# Nanobody mutations against a Ligilactobacillus ruminis helix-turn-helix protein

The target was the helix-turn-helix domain-containing protein of Ligilactobacillus ruminis.

Target sequence: MLNLNELKAERIRRGYSVEGLAQKMGHRKDWIYRRESGQATLGAYEFIEICQAMGCTEEETFSLFARLSHNWDKKGEDNLIHQ

Starting nanobody, numbered sequentially along the chain: DVQLVESGGGLVQAGGSLRLSCAASGFIPNVLYSYWGRQAPGKGREWVSGINAAGNLTAYASSVKGRFTISRDNAKNTLYLQMNNLKPEDTALYYCVKVAIVRVPGSSYYEFGFYWGQGTQVTVSS

Backbone model:
Amino acid sequence: MLNLNELKAERIRRGYSVEGLAQKMGHRKDWIYRRESGQATLGAYEFIEICQAMGCTEEETFSLFARLSHNWDKKGEDNLIHQ
Amino acid sequence: DVQLVESGGGLVQAGGSLRLSCAASGFIPNVLYSYWGRQAPGKGREWVSGINAAGNLTAYASSVKGRFTISRDNAKNTLYLQMNNLKPEDTALYYCVKVAIVRVPGSSYYEFGFYWGQGTQVTVSS
Repeated sequence: MLNLNELKAERIRRGYSVEGLAQKMGHRKDWIYRRESGQATLGAYEFIEICQAMGCTEEETFSLFARLSHNWDKKGEDNLIHQ
Repeated sequence: DVQLVESGGGLVQAGGSLRLSCAASGFIPNVLYSYWGRQAPGKGREWVSGINAAGNLTAYASSVKGRFTISRDNAKNTLYLQMNNLKPEDTALYYCVKVAIVRVPGSSYYEFGFYWGQGTQVTVSS
């Protein structure tokens, strides 16, 4: 399970409201909230697009993803691919 | 069914060095990031170091920066962690992770796919 609180924290650090960031990306006002709360799945390209909308460099995107994935359980979450 | 296999762990005295390797048993398409994590007995997992697919961006936890170096050999599809000036607090099970973009079957949706190794033990004695 990704640590979605790290995504929320980074958005707040950069000064974006959930509604403002969603609208900047051309989505309904609840779009960011639903992904930060886990009510909707955060897809791989959606993560990248959120970072782009927040003005993240590639390095910042890389660092943010590392924080989201930092405490990954080896035994697996539903979204974990392991043999 | 791709497996990641870590090697290179062992017992080493404080101040010593080890080089860890992580090899994949097969092809993993669309790898975005690779990283090393570690877990000490009775502790939570700690992210140690990561590298992007191109190999031009690296990052390190503050506890290891300047002592550890992540690298990769594209020809061998192998991830490395050079660990220098080891300390007793570096004692842990070290594991590699590859993160890929994976299409959800039967849809246009893409998710993160994670591939984990079983880890290699590093024990640093004082």

Nothing here was measured: every structure and every effect on binding is a prediction.

## CDR3 and the target's T41 to E46 stretch

R103E vs. the starting nanobody: equivalent in predicted binding. Neither arginine nor glutamate at this CDR3 position held a steady contact with the target, which probably explains why reversing the charge mattered so little. Binder W47 lost a backbone hydrogen bond to target H70 at no evident cost. The starting nanobody remained the template, the best design so far and the basis for the next candidate.

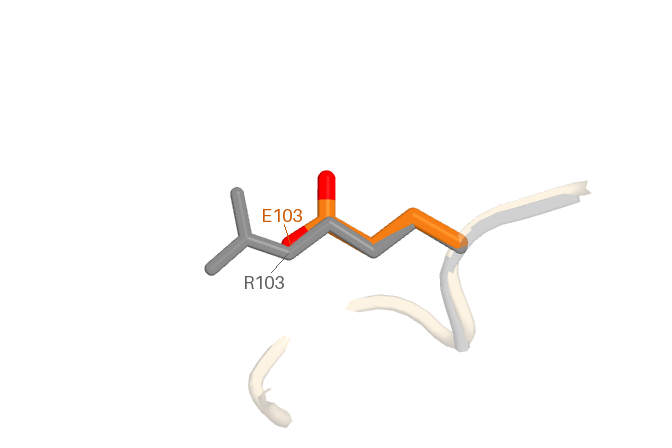
R103E, with the old side chain in gray and the new one in orange; target residues, blue in these close-ups, are too distant to appear here. Here and below, any dashes link polar atoms that lie close in one sampled model; a bond that most other predictions lack is treated as absent in the text.

The Y109R variant's affinity was estimated to be higher than the template's. The CDR3 tyrosine had rested on target T41, G43 and E46, hydrogen bonding to the backbone of T41 and G43. Arginine kept the T41 bond and formed a salt bridge with E46, while binder E111 settled against T41. The charge pair plausibly outweighed the repulsion from nearby target R35. This candidate became the template.

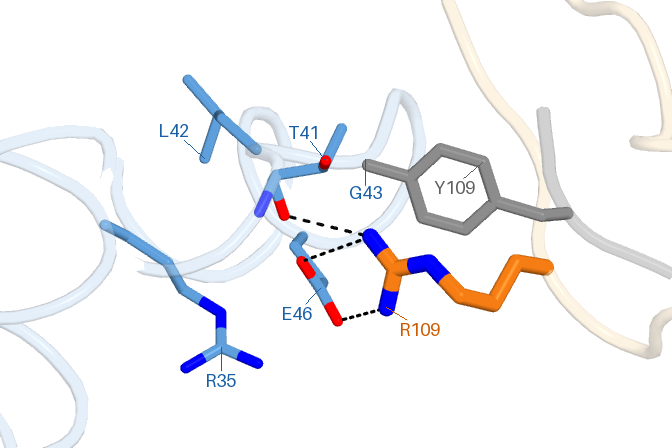
Y109R beside target R35, T41, G43 and E46.

## CDR1 and CDR2 around target F62

If Y33F were made, binding would probably be severely compromised, according to the prediction. Phenylalanine lay against target F62 and F65 just as the CDR1 tyrosine had, and binder Y35 even gained a hydrogen bond to the backbone of target S69. Only a hydroxyl had been removed, and the contacts did not explain why that cost so much.

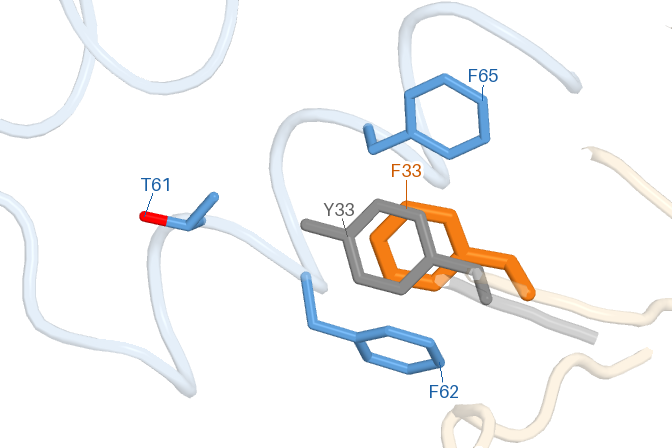
Y33F next to target T61, F62 and F65.

Within CDR2, the N52L/L57F change sharply decreased predicted affinity. Leucine at 52 touched target F62, as asparagine had. At 57, however, leucine had reached target E58, E59 and F62, whereas phenylalanine met only E59. A rigid ring may have fitted this spot poorly, though the two mutations were not tested separately.

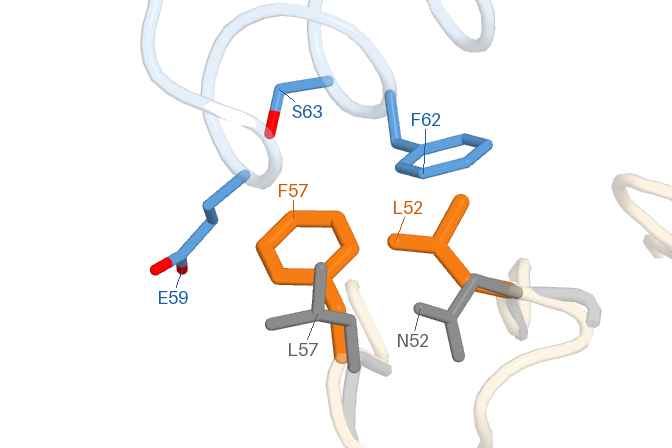
N52L/L57F near target E59, F62 and S63, with the old binder laid onto the new pose.

## Binder position 109 and its surroundings

R109L vs. the template: weaker predicted binding. Leucine gave up both the salt bridge to target E46 and the hydrogen bond to the T41 backbone, and found no lasting contact in exchange. The pose shifted, and binder E111 left T41. Escaping the like charge of target R35 apparently did not make up for a side chain that no longer engaged the surface.

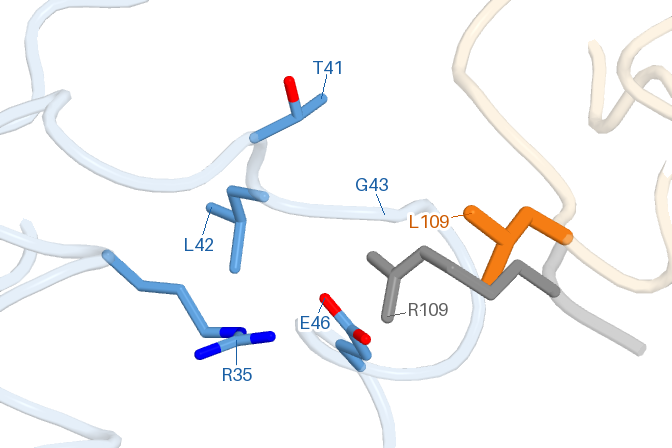
R109L with target R35, T41, G43 and E46.

The V31I/R109Y variant's affinity was estimated to be lower than the template's. Position 31 in CDR1 had no steady target contact with either residue. The restored tyrosine lay on target T41 and G43 and hydrogen bonded to the G43 backbone, but the E46 salt bridge was gone. Binder Y95 and V97 gained contact with target W72. The result agreed with the earlier preference for arginine over tyrosine, although V31I could have contributed.

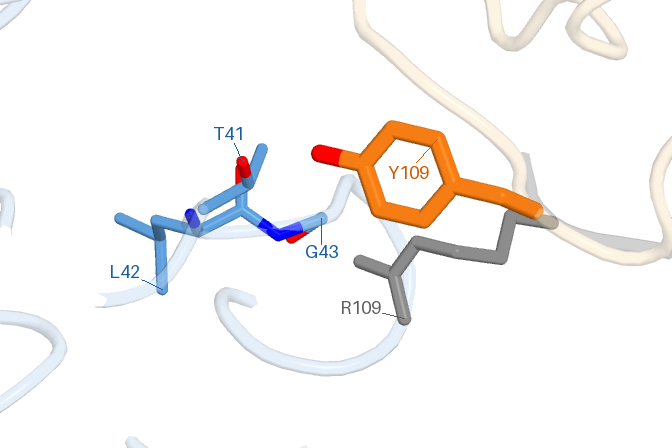
R109Y against target T41, L42 and G43, with the old binder superposed on the new pose.

## CDR1 along the target's F62 to W72 stretch

If Y33W/Y110Q were made, binding would be expected to suffer badly. Tryptophan still met target F62 and F65. In CDR3, glutamine kept the backbone-to-backbone hydrogen bond with target A44 but lost the tyrosine's packing against target Y45. Its neighbor R109 also let go of target T41 and E46. The Y110 ring may have helped position this part of the loop, but the larger ring at 33 could equally have done harm.

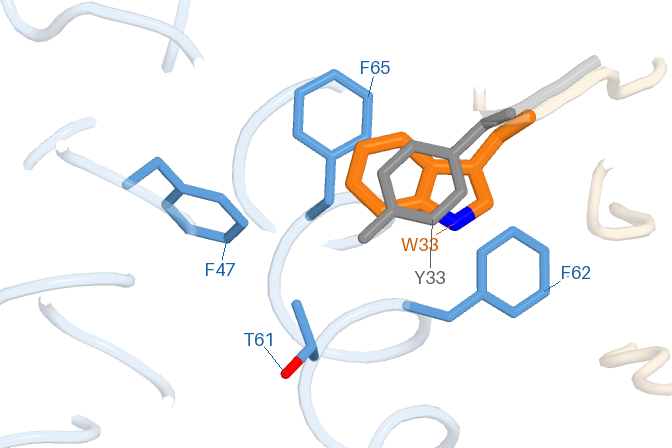
Y33W among target F47, T61, F62 and F65.

Within the binder, the Y33H change decreased predicted affinity. Histidine retained the contacts with target F62 and F65, while binder Y95 gained one with target W72 and binder W116 lost one with target Q83. Its smaller, polar ring did less damage than phenylalanine had. Tyrosine's particular combination of size and a polar tip may matter here, although no hydrogen bond from it was seen.

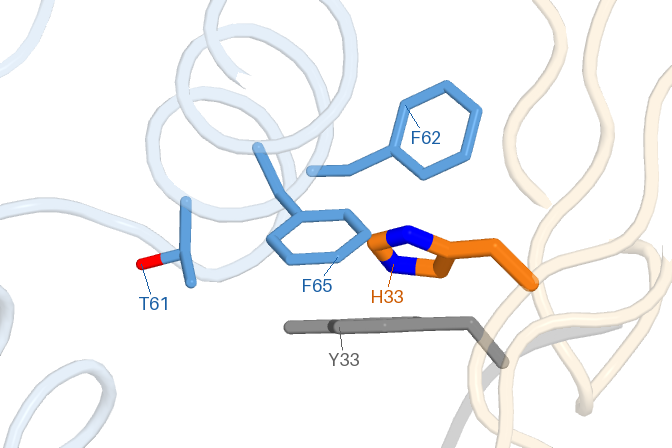
Y33H facing target T61, F62 and F65.

Y35F vs. the template: equivalent in predicted binding. The CDR1 tyrosine had only grazed target S69, and phenylalanine leaned on target W72 instead. Binder W116 again lost target Q83. Unlike the hydroxyl two residues earlier, this one appeared dispensable, but the new aromatic contact brought no clear gain and the template was unchanged.

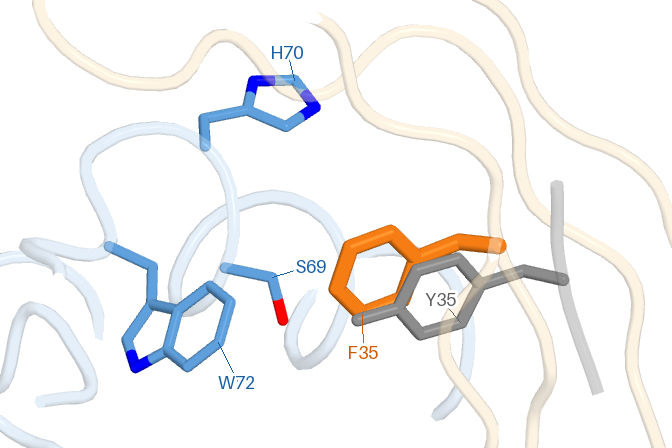
Y35F near target S69, H70 and W72.

The Y33H/Y35N variant's affinity was estimated to be far below the template's. Histidine again sat against target F62 and F65, while asparagine at 35 made no steady contact. The drop was larger than for Y33H alone, suggesting that Y35N added a penalty in this background. Asparagine may have been too short to reach the target across the space that tyrosine vacated.

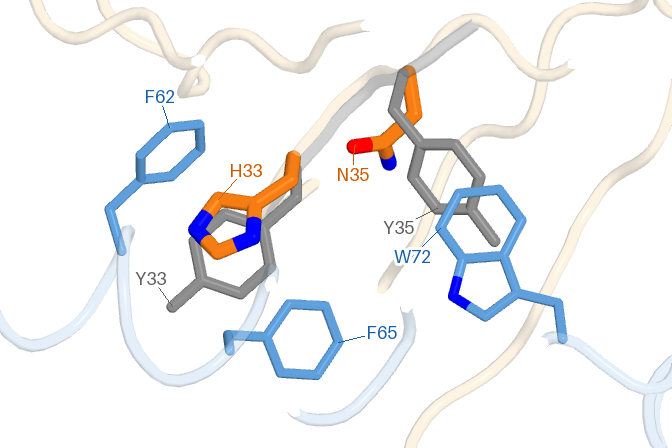
Y33H/Y35N with target F62, F65 and W72, the old binder overlaid on the new pose.

If Y35Q/R103E were made, binding would probably be improved, the prediction indicated. Glutamine, one methylene longer than asparagine, hydrogen bonded to target S69 and packed against target W72. In the binder's framework, W47 and Y95 also met W72, and R45 formed a salt bridge with target D73. E103 still had no steady contact and had been neutral on the starting design, so Y35Q was the likelier source of the gain. Both mutations entered the template.

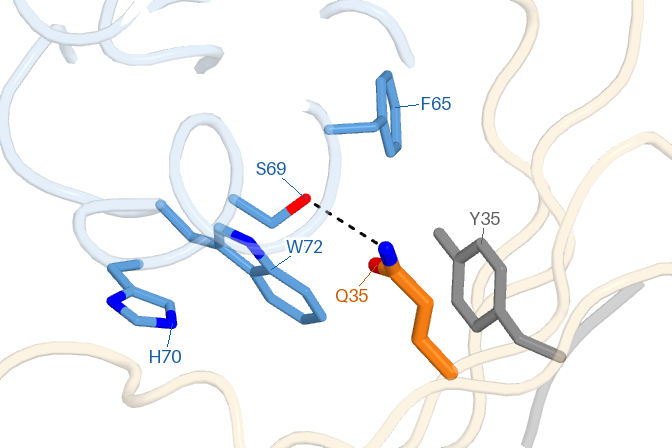
Y35Q beside target F65, S69, H70 and W72.

## Target F62, F65 and the flanks of CDR3

Within the binder, the G50S/Y115S change left predicted affinity essentially unaltered. Serine at CDR2 position 50 turned a glancing contact with target F62 into closer packing, and CDR3 position 115 had no steady contact before or after. Binder Q35 lost target W72, and the salt bridge from binder R45 to target D73 disappeared. Gains and losses may have cancelled, and neither mutation was kept.

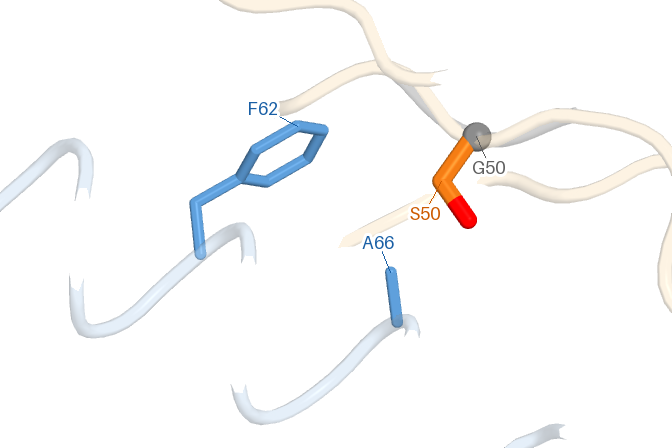
G50S next to target F62 and A66.

L32Y/R109F vs. the template: stronger predicted binding. Leucine at CDR1 position 32 had made no steady contact, but tyrosine reached target F65. Phenylalanine at 109 traded the E46 salt bridge for packing on target T41 and G43, and removed the positive charge near target R35. Glycine's lack of a side chain can let a flat ring lie close to the backbone.

The pose shifted as well. Binder Y33 gained target A66, binder F114 gained target W72, and binder Q35 left W72 and moved its hydrogen bond to the backbone of target S69. Neither mutation was tested alone, so the result did not show that phenylalanine by itself beat arginine. The pair was carried into the template.

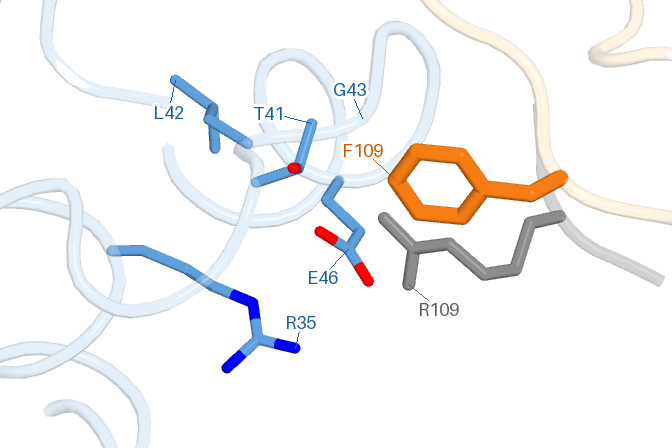
R109F with target R35, T41, G43 and E46.

The I51V variant's affinity was estimated to be close to the template's. Both residues at this CDR2 position merely brushed target F62. Removing one carbon while keeping a branched, hydrophobic side chain seemed to disturb little, and isoleucine stayed in the template.

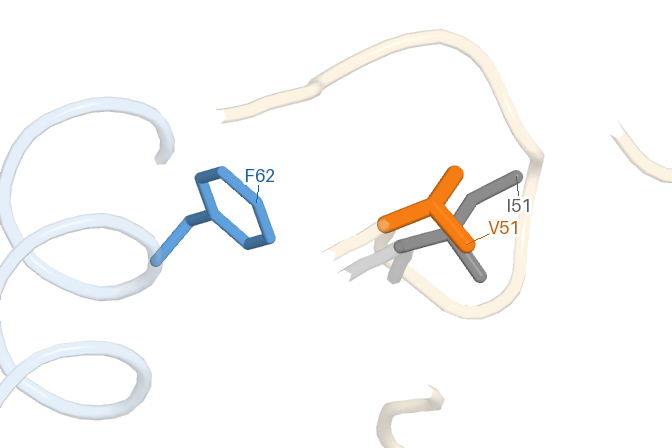
I51V near target F62.

If F109V/F114D were made, binding would be expected to be heavily compromised. Valine failed to hold target T41 and G43, much as leucine had failed earlier. At CDR3 position 114, the ring had covered target M1, L2 and W72, whereas aspartate only skimmed M1. The pose moved, breaking the bond from binder Q35 to target S69 and the salt bridge from binder R45 to target D73. A charge facing this hydrophobic patch was probably costly, but two aromatic contacts had been removed at once.

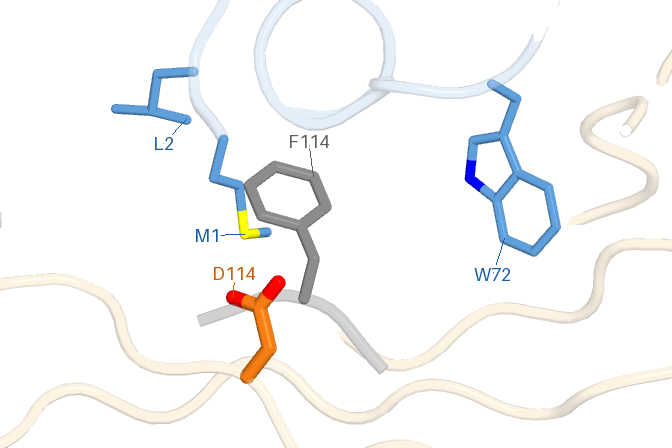
F114D facing target M1, L2 and W72.

## CDR2 and the aromatic contacts of CDR1 and CDR3

Within the binder, the I51W change greatly decreased predicted affinity. Isoleucine had hardly reached target F62, and with tryptophan the complex could not be placed reliably, so no new contacts could be read. Since valine was tolerated, the bulky indole may have disrupted the nanobody's own packing beneath CDR2, though this remained conjecture.

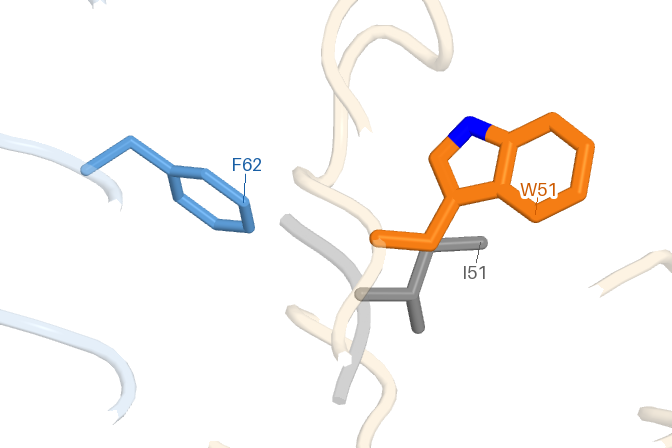
I51W with target F62.

Y33K/Y110W vs. the template: much weaker predicted binding. Y33 had spanned target F62, F65, A66 and S69, while Y110 had packed against target Y45 and bonded through its backbone to target A44. The candidate's binding geometry was too uncertain to interpret. Lysine would be a poor match for the largely hydrophobic surface at 33, but the effect of Y110W could not be separated from it.

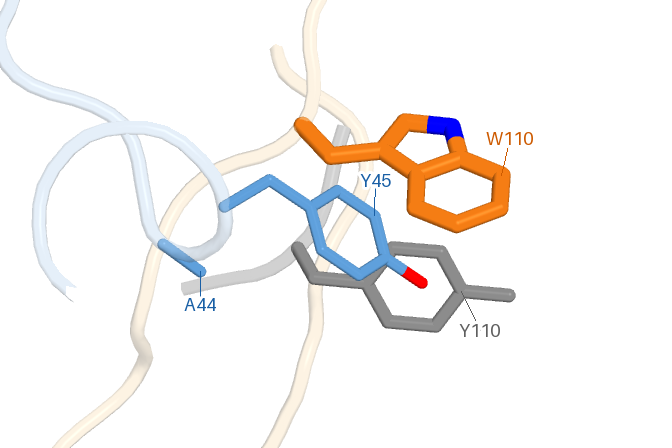
Y110W beside target A44 and Y45.

The Y32N/L57Q variant's affinity was estimated to be far lower than the template's. Asparagine kept only a faint contact with target F65, and glutamine retained target F62 but lost E58 and E59. Farther away, binder R45 released target D73 and binder F114 left target W72. Both mutations put a polar amide where a ring or hydrocarbon chain had packed, and either or both could have caused the loss.

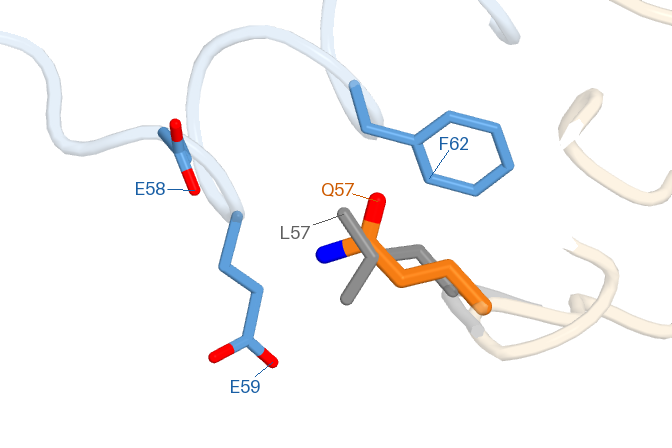
L57Q near target E58, E59 and F62.

If E111M were made, predicted binding would probably be untouched. The CDR3 glutamate had only just reached target A44, and methionine rested on target T41 instead. Exchanging a charge for a hydrophobic contact made little difference, suggesting a peripheral position. The mutation was not kept.

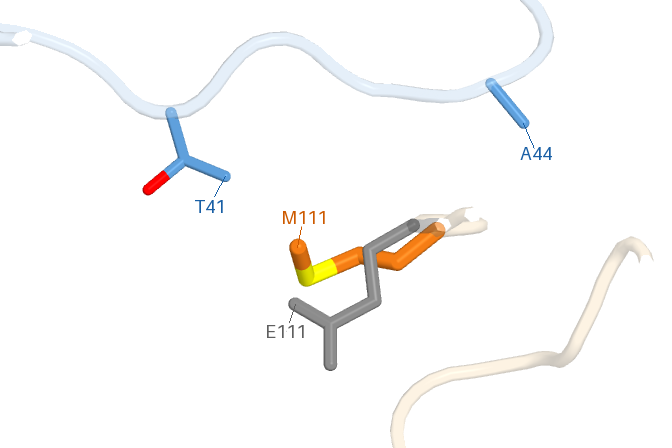
E111M with target T41 and A44.

## The resulting design

The best design was the template reached with L32Y/R109F. Relative to the start it carried L32Y, Y35Q, R103E and Y109F. It was predicted to bind far better than the starting nanobody, and its interface was modelled with confidence.

Final sequence: DVQLVESGGGLVQAGGSLRLSCAASGFIPNVYYSQWGRQAPGKGREWVSGINAAGNLTAYASSVKGRFTISRDNAKNTLYLQMNNLKPEDTALYYCVKVAIVEVPGSSFYEFGFYWGQGTQVTVSS

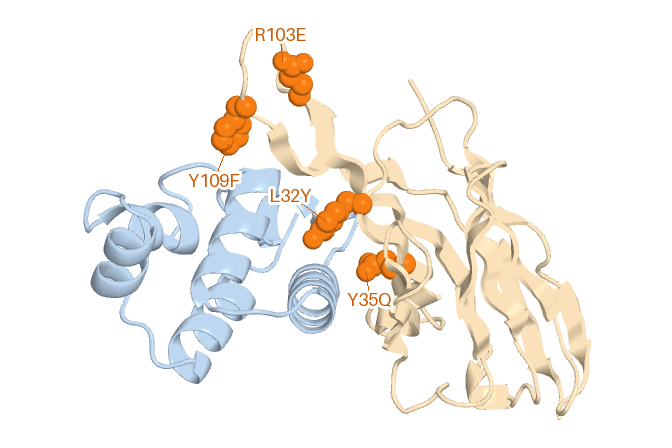
The final complex, with the target in pale blue, the binder in pale orange and side chains that differ from the start as orange spheres.

## What the target wants from a binder

The predictions favored aromatic and hydrophobic cover over target F62 and F65. Binder Y33 was the clearest requirement, since every candidate that replaced it fell back, even with phenylalanine. Y32 against F65 and L57 against E58, E59 and F62 were also favored, on evidence from paired mutations. Binder N52, A59 and V99 completed this patch.

Near target S69 and W72, the predictions favored glutamine at binder position 35, long enough to hydrogen bond where asparagine fell short. Binder F114 covered target M1, L2 and W72, and binder F112, never mutated, met target L2, A44, F47 and F65. The framework also took part, with binder R45, W47 and W116 on target D73, H70 and W72, respectively.

At target T41 to E46, the predictions favored a residue at binder position 109 that engaged the surface: arginine pairing with E46, or phenylalanine lying on T41 and G43 when accompanied by Y32. Binder Y110 was best left against target Y45, with its backbone bonded to A44. Binder positions 103, 111 and 115 tolerated the changes tried, as did position 50 with serine.

The predictions argued against aliphatic residues at 109, a bulky ring at 51, and charged or small polar replacements for the rings at 32, 33, 110 and 114, although much of that evidence came from double mutants.